Fitting a minibinder to an acidic, partly oily surface

This site poses a mixed chemical problem. Acidic side chains lie near exposed hydrophobic ones, so a binder has to cover the oily patches without stranding charges away from water. The target is a dinitrogenase iron-molybdenum cofactor biosynthesis domain-containing protein from a Desulfurococcaceae archaeon, and the binder is a helical protein of 91 residues.

Target sequence: MGSVIMTCKGEFIVSYDEADELVVYDMDVKKIVYRLRKPQNPLLLEDVLEGLDPWVIVSEYISPEVSEVLRDMGVKIELTKKREVREFVAEVFA

Starting binder: EEEEEEEETEERLRRRYRRRRGRGRRRYRRRRRENERRALPVLRDYIRERRAAGASIAKLLKLFNFFYRVFATEENVPEYVAIGEEILALA

In silico complex, binder last:
């Protein structure tokens, strides 16, 4: 089913550019199920997220260039302030 | 060398992306629309499960607001309004 992708560094949701991980929350399992290394080249995003059914990416900021790649994958973009991953997940999905 | 190999790989990825974008653009638009439609039953299921688990109305509204911000369109707003009214009626 659909998943929520968060661009993260350590325990925080940060901008796409600052992030080194993609944290995957699965809306069927209702848990964080993966912590993936962010690809250096955004054109690899579709390959990295293959099979995960990404519906939305949550980030502090995503450049227009990366935003276009995500939209071409059918992925929605939701912006948030820098905040802890656990706090965001607990607030929205817990 | 590693730098040359990296540049050749990136060029291949850009060519693949351009081909996929040119051939699959209608497929991506269709997938997006399908996900927007599917989001409603997913939200209803999630609300039902969270309510059964004892989630407060405030918690249900935060979940609802996330789905609304992300997936609402001009066409499905009435359906989201109905869900929001159902949550508020739990008060």
């Amino acid at each position: 089913m659909g998943s929520v992708i968060m661009t993260c560094k350590g325990e925080f949701i940060v901008s796409y550019d600052e992030a080194d991980e993609l944290v995957v929350y699965d809306m069927d399992v209702k848990k964080i199920v993966y912590r993936l290394r962010k690809p250096q080249n955004p054109l690899l995003l579709e390959d990295v997220l293959e099979g995960l059914d990404p519906w939305v990416i949550v980030s502090e900021y995503i450049s227009p260039e990366v935003s276009e790649v995500l939209r071409d994958m059918g992925v929605k973009i939701e912006l948030t302030k820098k905040r802890e991953v656990r706090e965001f997940v607990a607030e929205v999905f817990a | 060398e590693e730098e040359e190999e990296e540049e050749e790989t990136e060029e291949r990825l850009r060519r693949r992306y351009r081909r996929r974008r040119g051939r699959g653009r209608r497929r991506y638009r269709r997938r997006r629309r399908e996900n927007e439609r599917r989001a409603l039953p997913v939200l209803r299921d999630y609300i039902r499960e969270r309510r059964a688990a004892g989630a407060s109305i405030a918690k249900l509204l935060k979940l609802f607001n996330f789905f609304y911000r992300v997936f609402a369109t001009e066409e499905n707003v009435p359906e989201y309004v109905a869900i929001g009214e159902e949550i508020l009626a739990l008060a």

Every structure and binding outcome here comes from prediction rather than experiment. Each step makes substitutions in the binder and compares the result with the current lead, initially the starting design.

1. Problem: What is the binding verdict on E10D? Solution: Indifferent, with no real change predicted. In the binder's first helix, Glu10 only grazes target Asn41, and the shorter aspartate does the same. There seems little here to gain or lose, and the lead stays.

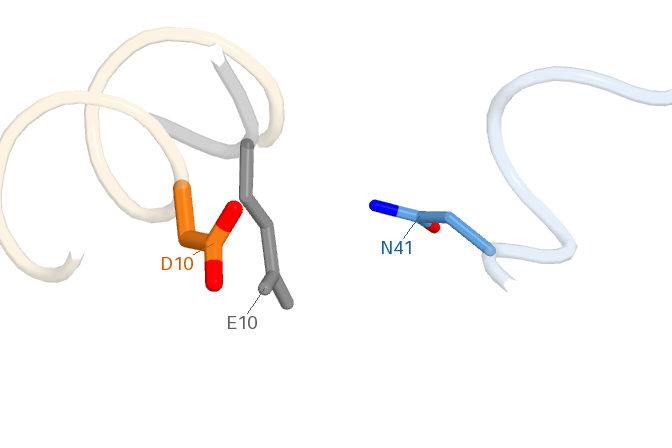
E10D near target Asn41, with the old side chain gray, the new one orange and target residues blue. Each close-up shows one of several predicted models, with close polar atoms joined by dashes; the text counts only contacts that most of the models share.

2. Problem: Would ordering K59Q give me a better binder? Solution: No, an equivalent one is predicted. Lys59, in the second helix, hydrogen-bonds to the backbone of target Ala90, while glutamine finds no lasting partner. That bond appears dispensable, and the lead is unchanged.

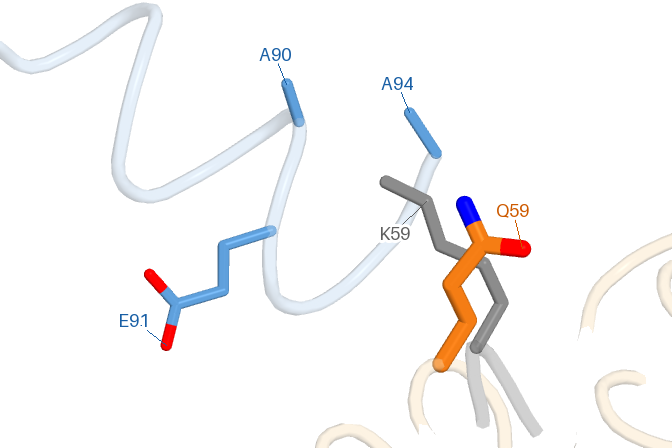
K59Q with target Ala90, Glu91 and Ala94.

3. Problem: L13F/R32E/V70Y and the current lead bind about equally: true or false? Solution: False; the variant is predicted to bind worse and is dropped. In the first helix, Phe13 loses leucine's contact with target Leu44, while Glu32 replaces a like-charge encounter with target Lys76 by a salt bridge. In the second, Tyr70 gains hydrogen bonds to target Ile77 and Glu78 but leaves Val56. Lost hydrophobic fit may outweigh the polar gains.

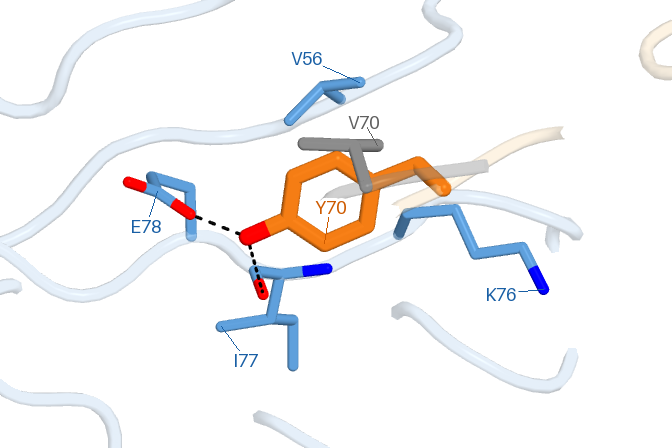
V70Y with target Val56, Lys76, Ile77 and Glu78.

4. Problem: Does L13Y/Y17W/R21M damage the interface? Solution: No, predicted binding holds, and the lead stays. Along the first helix, residue 13 shifts from target Leu44 to Leu43, Trp17 gives up tyrosine's hydrogen bond to target Asp72, and Met21 loses arginine's salt bridges to target Glu68 and Asp72. Such exposed polar contacts may be worth little when water can replace them.

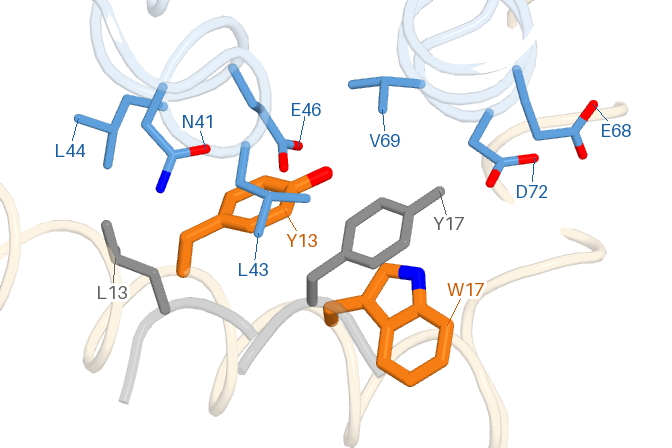
L13Y and Y17W with target residues including Leu43, Leu44 and Asp72.

5. Problem: How does E10T/L13W/Y17T affect binding? Solution: The prediction is about level, so nothing is carried forward. None of the new first-helix residues holds on to the target, which removes contacts with its Leu43, Leu44 and Asp72. Binder Arg16 also loses its salt bridge to target Asp47. This end of the helix looks forgiving.

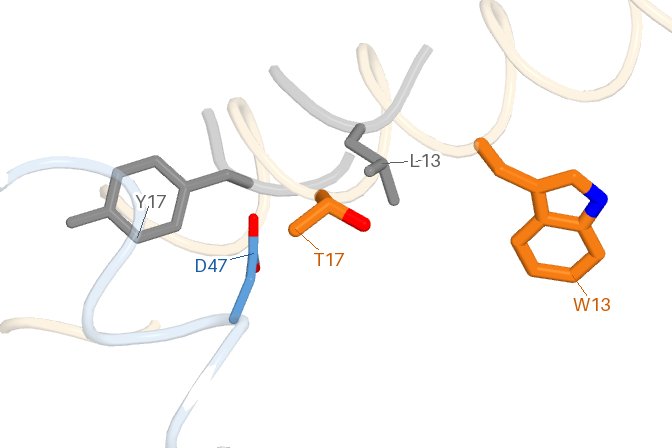
L13W and Y17T with target Asp47, the old binder laid onto the new pose.

6. Problem: Would R20H/Y46W/F66Y be a better binder to order? Solution: No, it is predicted to be worse and is set aside. In the first helix, His20 loses arginine's salt bridge to target Glu46, and Trp46 lacks tyrosine's hydrogen bond to target Tyr25. In the second, Phe66 nestles among target Val4, Val56, Val58, Glu78, Phe88, Val92 and Phe93; tyrosine keeps only Val92 and Phe93. Its hydroxyl may suit this largely oily pocket poorly, though the substitution is not tested alone.

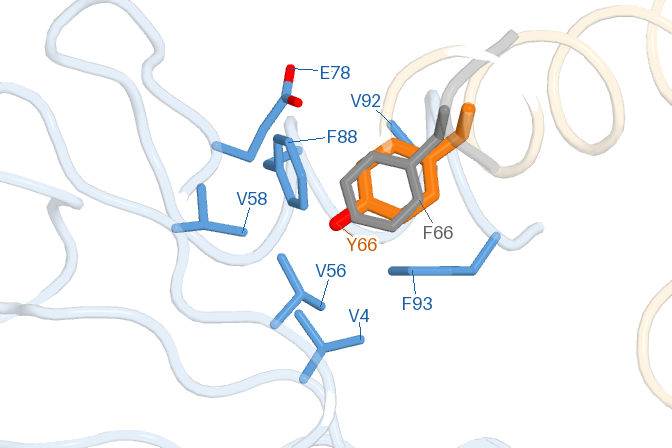
F66Y with target residues including Val56, Val58, Phe88, Val92 and Phe93.

7. Problem: R14N/R38E/F66L binds about as well as the current lead: true or false? Solution: False; weaker binding is predicted, and the lead stands. In the first helix, Asn14 loses arginine's contact with target Leu43, while Glu38 still lies against target Trp55. Leu66 reaches only target Glu78 and Phe93. Both replacements for binder Phe66 lose most of the pocket, suggesting that its shape matters as well as its hydrophobicity.

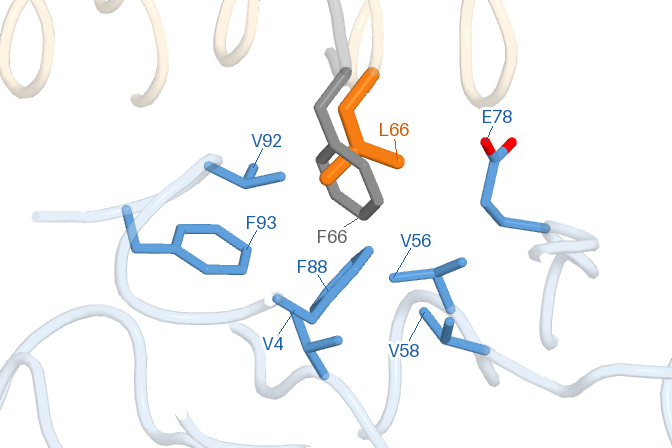
F66L with target residues including Val56, Glu78, Phe88 and Phe93.

8. Problem: Does N35R harm the interface? Solution: No, it is predicted to benefit binding and becomes the current lead. Asn35, in the first helix, simply rests against target Trp55. Arginine keeps that contact, forms a salt bridge with target Asp53 and hydrogen-bonds to the backbone of target Pro54, Met73 and Gly74. Its reach and hydrogen-rich guanidinium group probably suit this cluster of oxygens, and here a single substitution earns the credit.

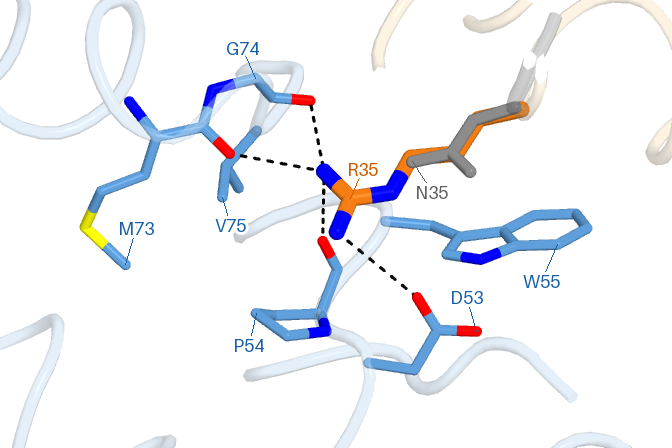
N35R with target Asp53, Pro54, Trp55, Met73, Gly74 and Val75.

9. Problem: What is the verdict on Y28M/E49S/R69K? Solution: No real change in predicted binding, and no new lead. In the first helix, Met28 trades tyrosine's contacts with target Arg71 and Gly74 for Met73, keeping Asp72, and Ser49 drops glutamate's salt bridge to target Lys30. In the second, Lys69 preserves the bridge to target Glu78, where either positive side chain seems adequate.

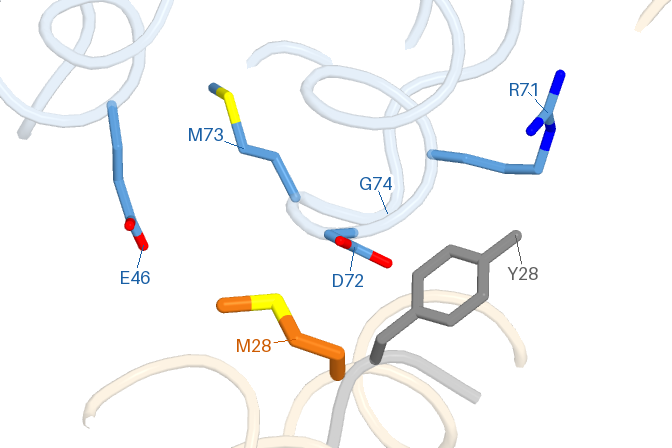
Y28M with target Glu46, Arg71, Asp72, Met73 and Gly74.

10. Problem: Would ordering Y28F/R31Q/R38K improve on what I have? Solution: No, it is modelled as equivalent, so the lead stays. All sit in the first helix. Phe28 lies against target Asp72 and Met73, and Gln31 is as marginal as the arginine it replaces. Lys38 keeps target Trp55 but loses the salt bridge to Asp53, apparently at little cost.

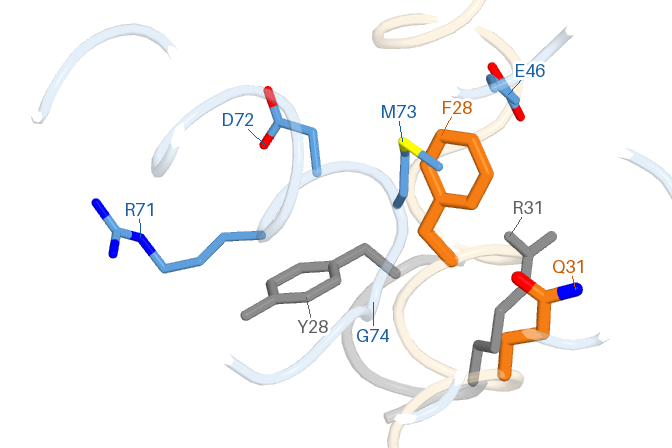
Y28F and R31Q with target Glu46, Arg71, Asp72, Met73 and Gly74.

11. Problem: R32T/V42I/K59I and the current lead bind about equally: true or false? Solution: False; the variant is expected to bind worse and is discarded. In the first helix, Thr32 withdraws from target Lys76, and Ile42 touches target Met1 and Trp55 as valine does. Ile59 loses the bond to target Ala90 that looked dispensable in step 2. Binder Tyr46 also loses its hydrogen bond to target Tyr25, but the contacts offer no clear explanation.

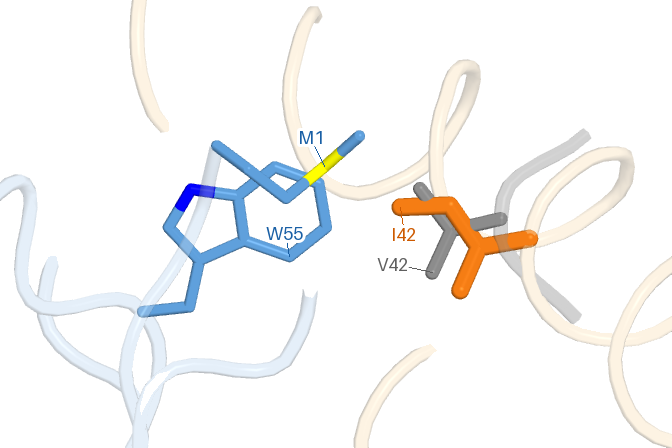
V42I with target Met1 and Trp55.

12. Problem: Does Y28Q damage the interface? Solution: No, binding is predicted to hold, and the lead is kept. Glutamine lies against target Asp72 and Met73 and hydrogen-bonds to the Asp72 backbone. With methionine and phenylalanine also tolerated, this first-helix position appears to need neither a ring nor a hydroxyl.

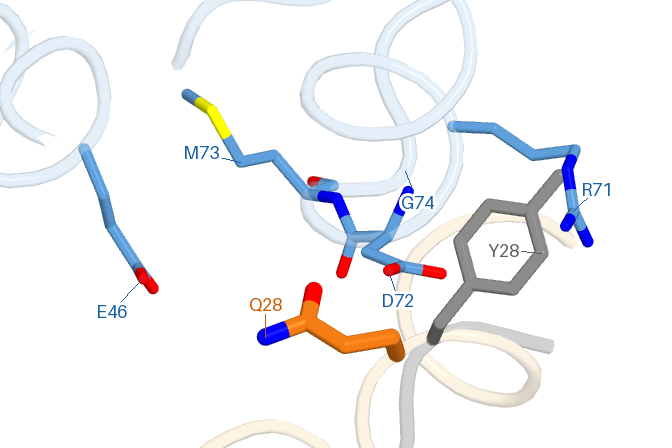
Y28Q with target Glu46, Arg71, Asp72, Met73 and Gly74.

13. Problem: What is the binding verdict on G24I/Y46M/E85A? Solution: Favorable; stronger binding is predicted, and this becomes the lead. In the first helix, Ile24 reaches target Glu46, Asp72 and Met73 where glycine touched nothing. Met46 gives up tyrosine's hydrogen bonds to target Tyr25 and Met27 but keeps Phe93. Residue 85, in the third helix, stays off the interface. Filling the gap at 24 and replacing a helix-weakening glycine is a plausible cause, though not an isolated one.

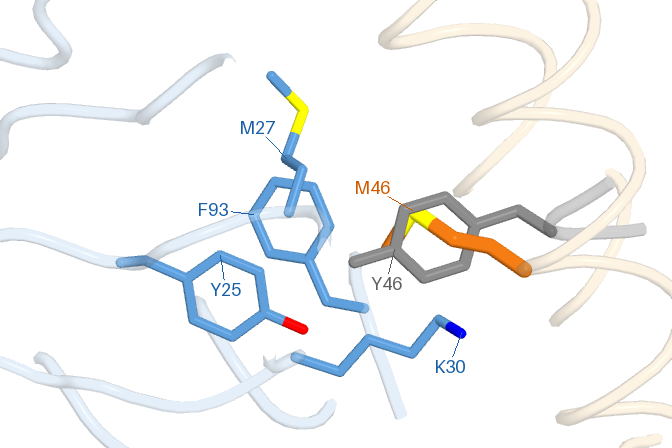
Y46M with target Tyr25, Met27, Lys30 and Phe93.

14. Problem: Would ordering R50L/K59Q/K62R give me a better binder? Solution: Yes, by prediction, and it takes over as lead. First-helix Leu50 loses arginine's hold on target Phe93 but still touches Ala94. In the second helix, Gln59 swaps the bond to target Ala90 for backbone bonds to Glu91 and Val92, and Arg62 exchanges lysine's salt bridge with Glu91 for a backbone bond. K59Q alone made no difference in step 2, so any benefit from it probably depends on its neighbors.

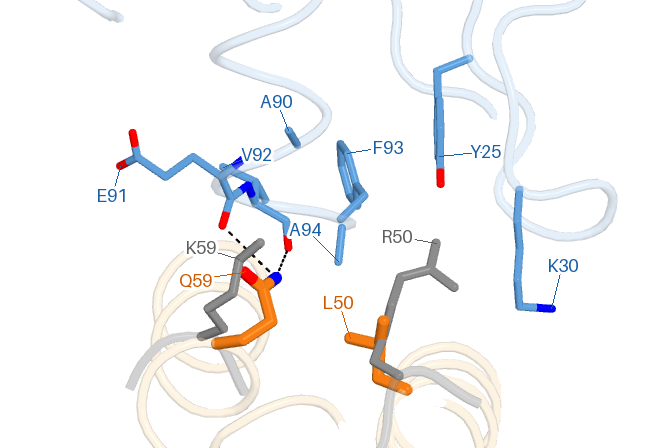
R50L and K59Q with target residues including Ala90, Glu91, Val92, Phe93 and Ala94.

15. Problem: R27K/R32E/E36L and the current lead bind about equally: true or false? Solution: False; the variant is computed to bind better and is carried forward. Along the first helix, Lys27 keeps arginine's salt bridge to target Glu46 and adds Glu50. Residues 32 and 36 were out of contact; now Glu32 pairs with target Lys76 and Leu36 brushes it. Better charge matching may be responsible, although R32E also appeared in the weaker variant of step 3.

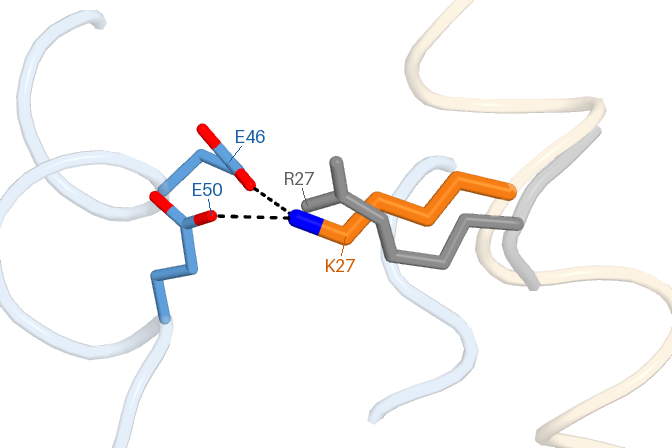
R27K with target Glu46 and Glu50.

16. Problem: Does R16M/Y17W/V70T hurt the interface? Solution: Yes, predicted binding suffers, so the lead stays. In the first helix, Met16 loses the salt bridge to target Asp47, and Trp17 trades the hydrogen bond to target Asp72 for contacts with Pro42 and Glu65. Second-helix Thr70 keeps target Val56 and Lys76 but leaves Glu78. Similar first-helix losses were tolerated in steps 4 and 5, which casts suspicion on a polar group replacing valine's methyl.

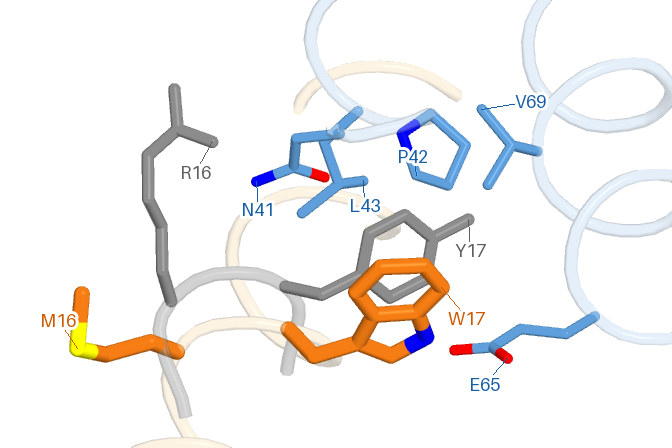
Y17W and R16M with target Asn41, Pro42, Leu43, Glu65 and Val69, the old binder laid onto the new pose.

17. Problem: What is the verdict on R21D/A39L/E49Q? Solution: Unfavorable; much weaker binding is predicted, and the variant is dropped. In the first helix, Asp21 loses the salt bridges to target Glu68 and Asp72, Leu39 presses more closely than alanine on target Trp55, and Gln49 touches target Lys30 without glutamate's charge pairing. Neutral replacements at 21 and 49 were tolerated earlier, so repulsion between acids or crowding at Trp55 may be the cause.

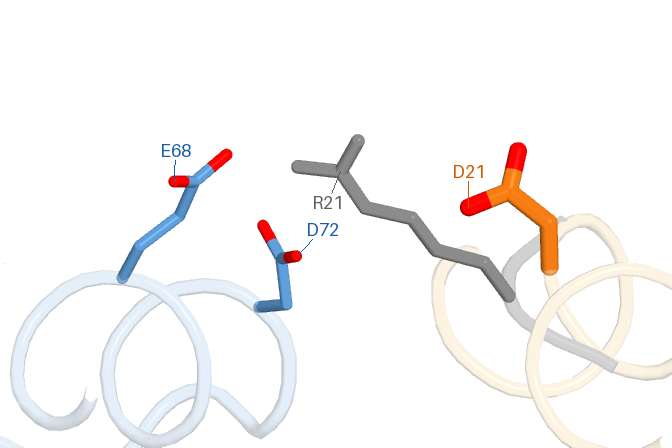
R21D with target Glu68 and Asp72.

18. Problem: Would Y17V/K27N/R35Q be a better binder to order? Solution: No, it is predicted to be far worse and is not kept. In the first helix, Val17 retains only target Leu43, and Asn27 loses the salt bridges to target Glu46 and Glu50. Gln35 holds target Trp55 and Gly74 but lets go of Asp53, Pro54 and Met73. Dismantling the network from step 8 probably hurts, and the lost charge at 27 may add to it.

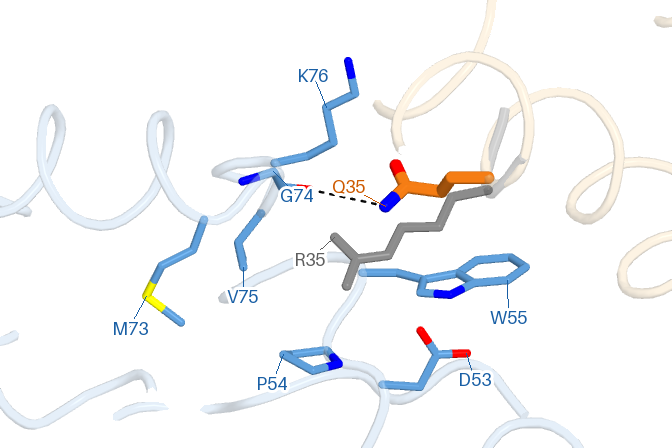
R35Q with target residues including Asp53, Pro54, Trp55, Met73 and Gly74.

The best design is the lead from step 15, combining N35R, G24I/Y46M/E85A, R50L/K59Q/K62R and R27K/R32E/E36L. It is predicted to bind far better than the start, with a confidently modelled interface.

Final binder: EEEEEEEETEERLRRRYRRRRGRIRRKYRRRERERLRRALPVLRDMIRELRAAGASIAQLLRLFNFFYRVFATEENVPEYVAIGAEILALA

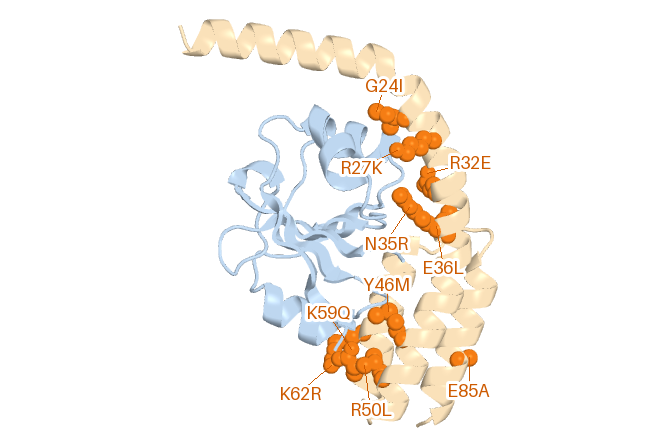
The whole final complex, with the target pale blue, the binder pale orange and side chains that differ from the start as orange spheres.

What does this target want? The predictions most directly favor arginine at binder position 35, reaching target Asp53 and the backbone oxygens near Trp55. With evidence only from combined substitutions, they also favor phenylalanine at 66 in the hydrophobic pocket, compact valine at 70 against target Val56, and a hydrophobic side chain such as isoleucine at 24.

Around these, the favored binder matches charges, with Lys27 facing target Glu46 and Glu50, and Glu32 facing target Lys76. Its Gln59 and Arg62 offer hydrogen bonds to the backbone near the target's C-terminus. Binder positions 10, 13, 17 and 28 look more flexible in their demands.

The predictions argue against variants that put an acid at binder position 21 opposite target Glu68 and Asp72, shorten Arg35, or change the size or polarity of Phe66 or Val70.